# Tuning a helical minibinder against a WXG100 protein

The target is a *Nocardioides* protein of the WXG100 family, a group of small helical proteins associated with type VII secretion. Its binding site is a long, mostly hydrophobic face formed by helices and edged with polar and charged residues.

Target sequence: MPEVGGDLETLRNLHKGLGELGDQAQDMKSKGDGHLNQAVWKGHNADKFRSAWNDFKPAFDKLQTALHEGRDDVRTQHNNIAAATGESASI

Starting binder, 91 residues long: MSIKEELKELKKEAKEELKEAKKNKEAKEFEEILKLIIEIIEFLLKLVEFFEKNEKLKEKVEKFVEKILNKLKEMIDFIIEVLEFIEELNQ

Folding the sequences together gives this model.
């Protein structure tokens, strides 16, 4: 028999890590907005970096989505294996 | 050479520029921008480290990180140019 218990634990750790990283990607957007709101200066330099940040924000959105979709895929894989092997735990 | 080593080198550079920005009150406007850049680099390091043993996803993550890393390099290079210009104007 393959080591199903070890595989399930690995999938649970991956599920947790993907979820946490996705949450941190979303938190980065809020942190960036906060830093740029606290940048007290006028002129082209401030606008240039606000524009660059607006370019970054969609990338963090896409990252969060991909990480959480990966988390959901791992959950499905984990629960399918658990069901197929009689393991009662689901995530 | 590796994406992780590039991120660490860029983080060190950003921290050095943060120190320089704090020394000159005319350059303090970059303080919040550099703090944001450092936080982004730290998140990207966590992301790379989480996936570094995942042979399938490692390359996808590194491609994503490389795009952001290149943009951060451009931002830091611009900040350096502006800080050097400000220092020349201040005598």
């Amino acid at each position: 028999m393959p080591e199903v218990g070890g595989d399930l634990e690995t999938l649970r750790n991956l599920h947790k890590g993907l979820g946490e990283l996705g949450d941190q990607a979303q938190d980065m957007k809020s942190k960036g907005d906060g830093h740029l709101n606290q940048a007290v200066w006028k002129g082209h330099n401030a606008d240039k970096f606000r524009s660059a940040w607006n370019d970054f924000k969609p990338a963090f959105d896409k990252l969060q989505t991909a990480l959480h979709e990966g988390r959901d895929d791992v959950r499905t894989q984990h629960n399918n294996i658990a069901a197929a092997t009689g393991e009662s735990a689901s995530i | 050479m590796s994406i992780k080593e590039e991120l660490k080198e860029l983080k060190k550079e950003a921290k050095e520029e943060l120190k320089e920005a704090k020394k000159n009150k005319e350059a303090k406007e970059f303080e919040e921008i550099l703090k944001l850049i450092i936080e982004i680099i730290e998140f990207l390091l966590k992301l790379v480290e989480f996936f570094e043993k995942n042979e399938k996803l490692k390359e996808k993550v590194e491609k994503f990180v490389e795009k952001i890393l290149n943009k951060l390099k451009e931002m830091i290079d611009f900040i350096i140019e502006v800080l050097e210009f400000i220092e020349e104007l201040n005598q």

The binder's helix 2 runs along the site from target W41 to L14, while its helix 3 lies against target F49, F56 and L63. All structures and binding changes here are computed, not measured in a lab. Each step makes substitutions in the incumbent, the best design so far.

## Step 1: E29Q, E32Q, L36I, F64M

With E29Q, E32Q, L36I and F64M, predicted affinity falls sharply. The binder adopts a different pose: its residue 36 leaves target G32, H35 and W53 for K62 and L63, while its residue 64 travels roughly the opposite way. Binder residue 32 also loses its hydrogen bond to target H35. No single substitution can be blamed, and the starting design stays.

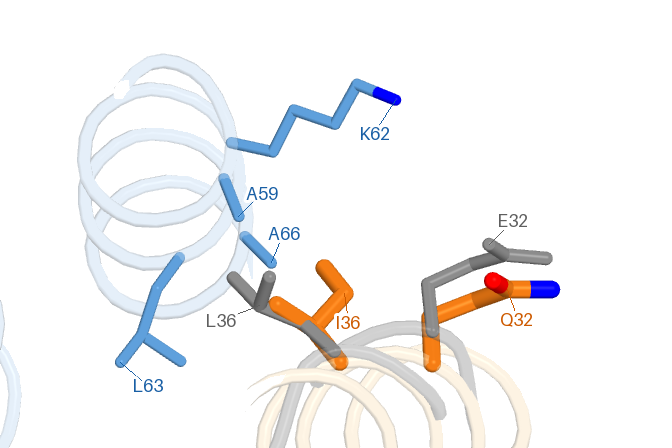
L36I and E32Q near target A59, K62, L63 and A66, with the old binder overlaid on the new pose (old side chains gray, new ones orange, target residues blue). The close-ups each come from a single predicted structure, whose polar contacts are dashed; a bond that most other predictions lack is treated as absent in the text.

## Step 2: V82I

V82I, in helix 3, is predicted to be deleterious and is dropped. Valine and the larger isoleucine both merely graze target N45, so the contacts do not explain the loss.

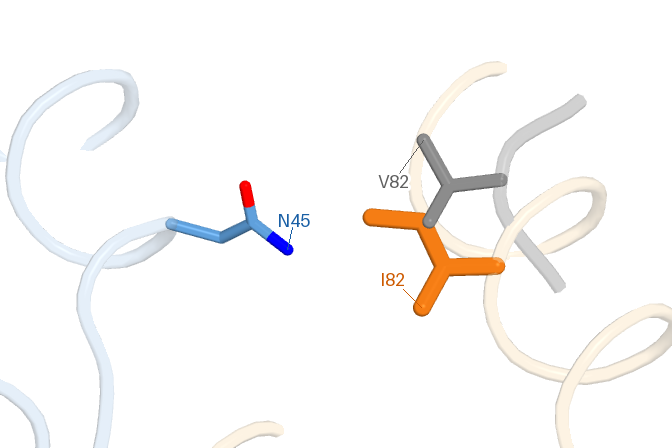
V82I beside target N45.

## Step 3: F30Y, E32I, E55K, V82I

Combining F30Y, E32I, E55K and V82I raises predicted affinity, giving a new incumbent. Binder Y30 keeps an aromatic ring against target W41 and F49 and adds a hydrogen bond to N45, plausibly through its hydroxyl. Binder I32 still rests on target H35, without the old hydrogen bond, and K55 makes no lasting contact.

This time binder I82 settles against target N45 and F49, suggesting that its fit depends on its neighbours. Salt bridges also appear from binder E39 to target K31 and from binder K71 to target D55. The credit belongs to the set.

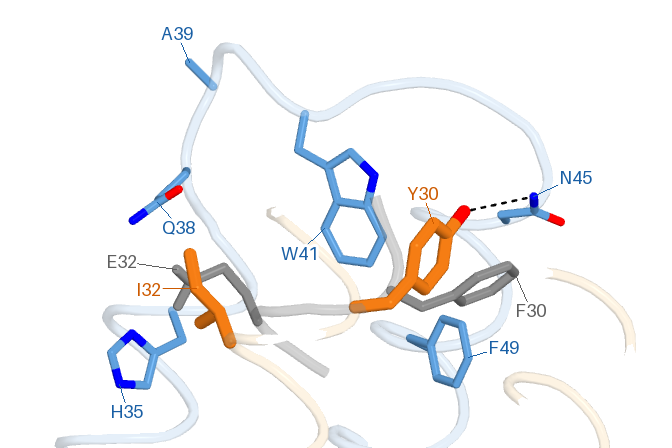
F30Y and E32I with target H35, Q38, W41, N45 and F49.

## Step 4: L36N, F43G, I68L, I79G

After L36N, F43G, I68L and I79G, the design is far less likely to bind, by the model. No reliable pose emerges, and the set is discarded. In the incumbent, F43 covers target L21, Q24, A25, M28 and L63, and I79 meets target F49. Glycine removes both side chains and tends to destabilize helices, either of which could contribute.

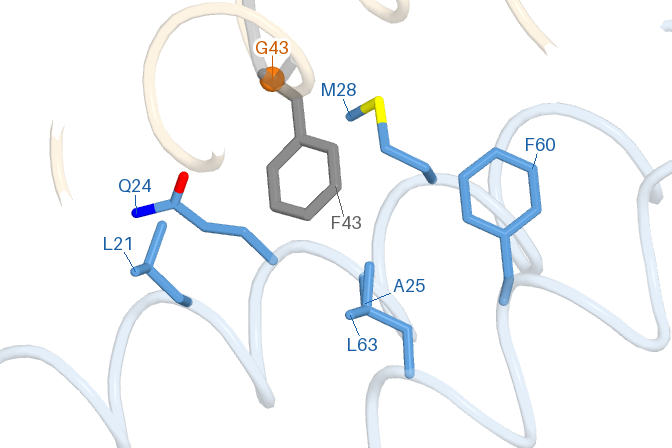
F43G overlaid on the earlier pose, among target L21, Q24, A25, M28, F60 and L63.

## Step 5: E29S, F43I, F78N

E29S, F43I and F78N are together predicted to be strongly deleterious, so the incumbent holds. The variant cannot be placed with confidence. Binder E29 had rested on target W41, F43 on the patch around target M28, and F78 on target N45, K48 and F49. Shrinking all three probably sacrifices packing along both helices.

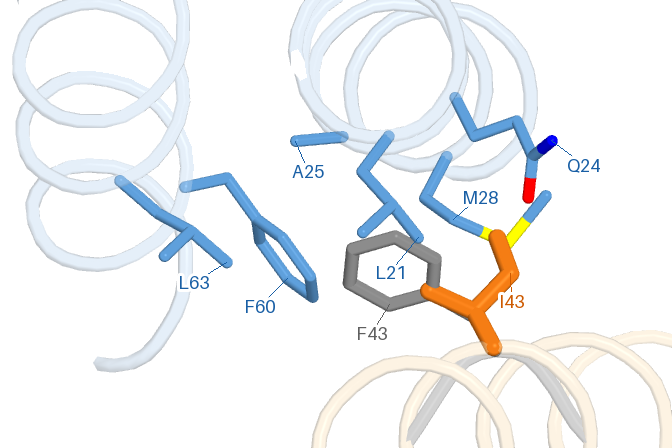
F43I superimposed on the earlier pose, near target L21, Q24, A25 and M28.

## Step 6: E88K

E88K, a charge reversal late in helix 3, is predicted to be neutral and is not kept. Neither side chain engages the target. Binder M75 loses touch with target A52, at no apparent cost.

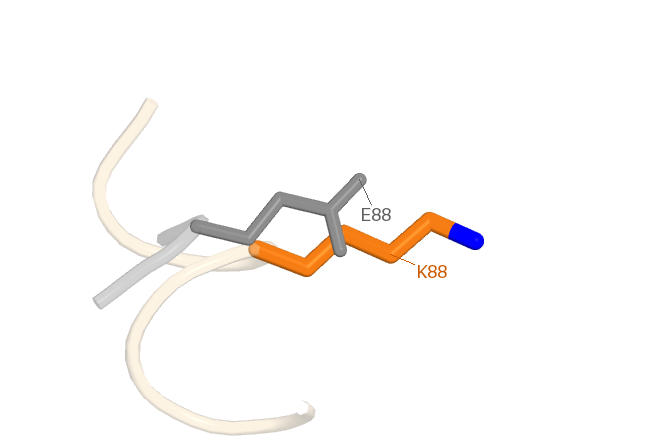
E88K, with no target residue close enough to draw.

## Step 7: K71Y

With K71Y in helix 3, predicted affinity falls, so lysine stays. Tyrosine still leans on target F56 but, being uncharged, cannot keep the salt bridge to target D55. Binder M75 also slips off target A52 and F56. Lysine seems to suit this spot because it offers both a hydrocarbon stem and a positive tip.

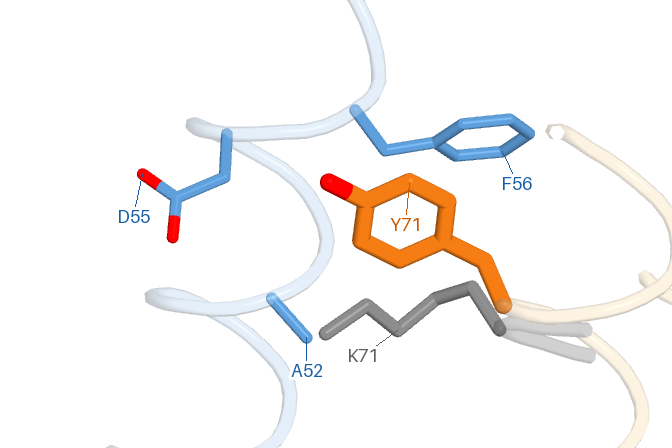
K71Y beside target A52, D55 and F56.

## Step 8: I33L, F51Q, L72F, M75E

I33L, F51Q, L72F and M75E send predicted affinity steeply down and are rejected. Binder L33 and F72 retain their predecessors' partners. Binder Q51, however, lets go of target L18 and L67, E75 abandons target F49 and F56, and Y30 loses target N45 and F49. Putting polar groups against hydrophobic patches is a likely cause.

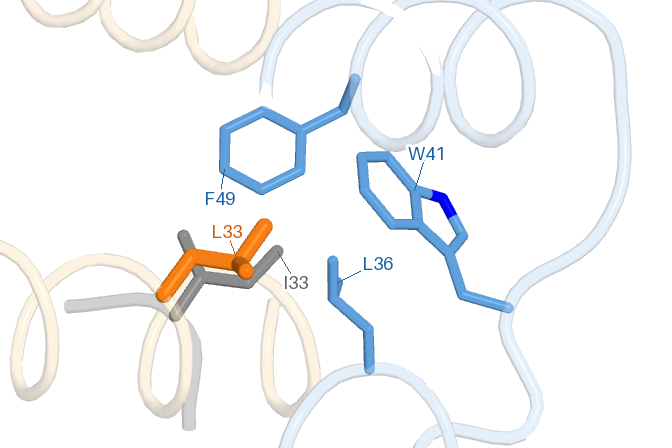
I33L against target L36, W41 and F49.

## Step 9: E29M, Y30F, L47F, M75I

The variant carrying E29M, Y30F, L47F and M75I is much less likely to bind, by the model, and is set aside. Without a trustworthy pose, explanations are tentative. Y30F removes the hydroxyl available to target N45, while L47F may crowd target L63 and L67, where leucine had fitted.

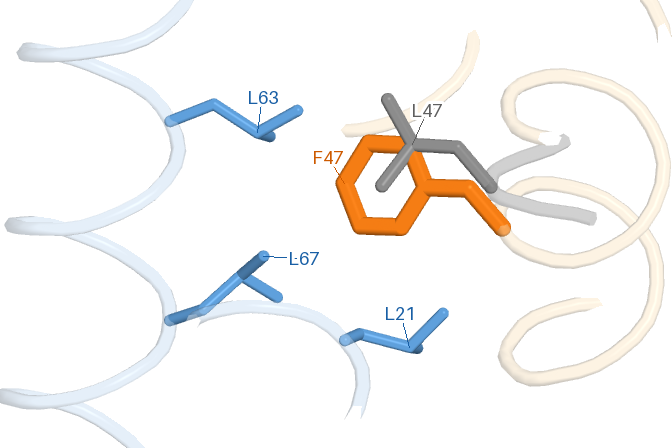
L47F with target L21, L63 and L67.

## Step 10: V48K, I68F, K71D, I82V

V48K, I68F, K71D and I82V bring a large fall in predicted affinity, leaving the incumbent in place. Binder F68 reaches target F60 as well as F56, but V82 withdraws from target F49, and binder K48 has no stable partner. Binder D71 replaces the salt bridge with a negative charge near target D55, which may repel it.

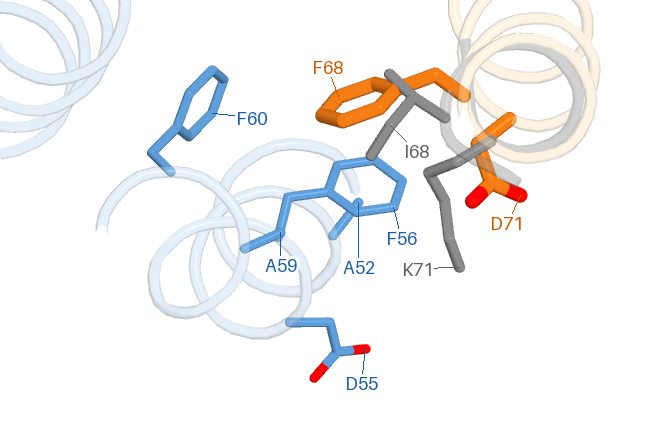
I68F and K71D near target D55, F56, A59 and F60.

## Step 11: K67V, D77E, E88K

K67V, D77E and E88K are jointly predicted to be beneficial, and all enter the incumbent. None of these helix 3 positions holds a contact with the target, before or after. Elsewhere, binder I68 gains target F60, while binder L72 and M75 ease off target F56 and A52, respectively. The benefit may be indirect, through how the helix sits.

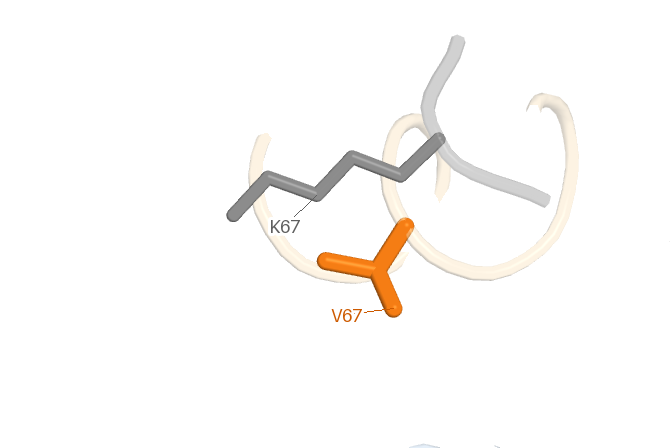
K67V, with no target residue within drawing range.

## Step 12: K46V, L57V, I68M, L72I

Predicted affinity falls with K46V, L57V, I68M and L72I, and none is retained. Binder M68 keeps the same partners and I72 closes on target F56, but V46 cannot make lysine's hydrogen bond to target Q24. That loss, with binder M75 leaving target F49 and F78 leaving target N45, may outweigh the new packing.

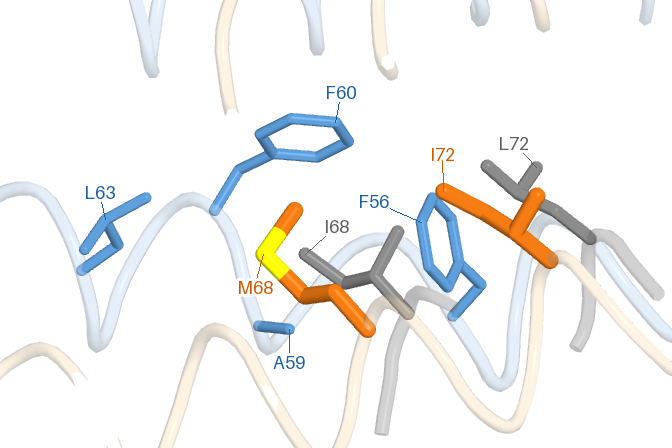
I68M and L72I facing target F56, A59, F60 and L63.

## Step 13: E29I, F43I, I68L

E29I, F43I and I68L make binding far less likely, by the model, so the incumbent stands. Binder I29 still meets target W41, but I43 misses target L21 and A25, and L68 misses target F60. Hydrophobic character alone appears insufficient here, since reach and shape probably matter too.

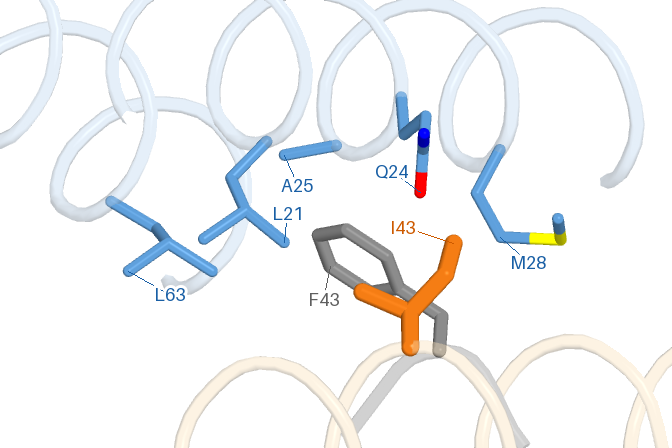
F43I among target L21, Q24, A25, M28 and L63.

## Step 14: E39L, I40V, F51Y, I68K

The set E39L, I40V, F51Y and I68K is predicted to be highly deleterious and is dropped. It yields no dependable pose. Judging from the incumbent, E39L removes the salt bridge to target K31, and I40V shortens a side chain touching target W53 and F60. F51Y and I68K bring a hydroxyl and a charge to hydrophobic surfaces.

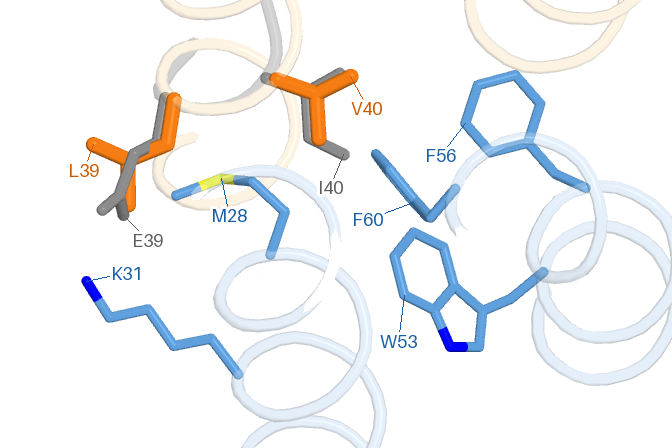
I40V and E39L with target M28, K31, W53, F56 and F60.

## Step 15: F64M

F64M leaves predicted affinity about the same, so phenylalanine stays. From helix 3, the flexible methionine keeps target K62 and L63 and adds A66. This hints that F64M alone did not cause the fall in step 1, although the background has since changed.

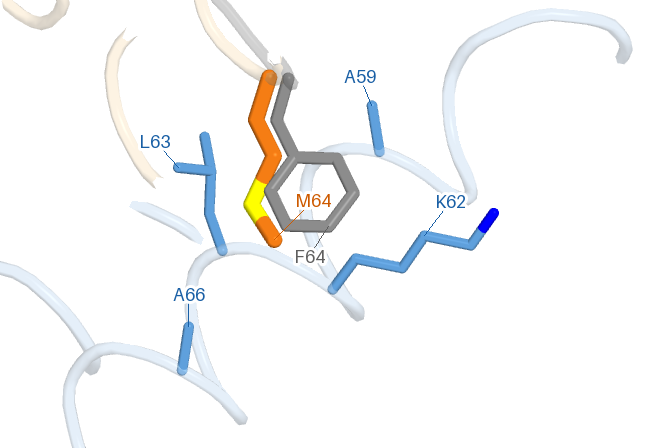
F64M beside target A59, K62, L63 and A66.

## Step 16: V48A

With V48A, predicted affinity rises, and the variant becomes the incumbent. Neither residue at this helix 2 position engages the target, so contacts offer no explanation. Alanine favors helices more than valine does, which might help.

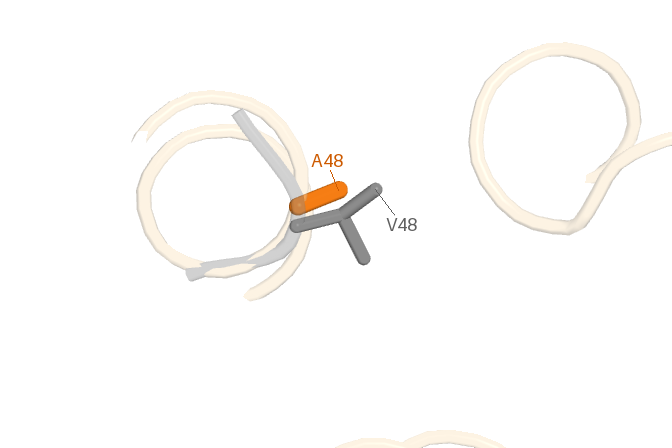
V48A, with no target residue near enough to show.

## The resulting design

The best design comes from step 16 and carries F30Y, E32I, V48A, E55K, K67V, D77E, V82I and E88K. By the model, it is far more likely to bind than the start, and its interface is predicted with confidence.

Final sequence: MSIKEELKELKKEAKEELKEAKKNKEAKEYEIILKLIIEIIEFLLKLAEFFEKNKKLKEKVEKFVEVILNKLKEMIEFIIEILEFIEKLNQ

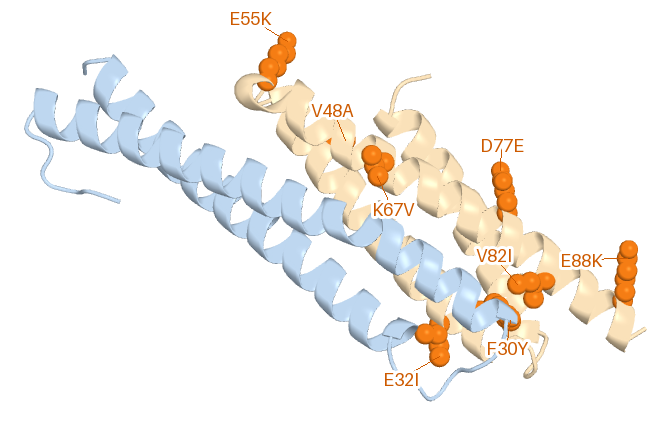
The final complex, with the target pale blue, the binder pale orange and side chains that differ from the start as orange spheres.

## What this target wants

The predictions favor a continuous hydrophobic strip. On binder helix 2, that means an aromatic F43 over target L21, A25 and M28, with L47, F50 and F51 covering the target's leucine-rich end. On helix 3, I68 fits target F56 and F60, while M75, F78, I79 and I82 gather around target F49. Binder position 64 accepts phenylalanine or methionine.

Along the edges, the predictions favor matched polar partners, most clearly binder K71 with target D55. Binder E39, K46 and Y30 pair with target K31, Q24 and N45, though none was tested alone. Positions outside the interface, such as binder 48, are also worth exploring.

The patterns to avoid, inferred mostly from combined substitutions, are shrinking binder F43, putting glycine or polar residues into the hydrophobic strip, and removing the positive charge opposite target D55.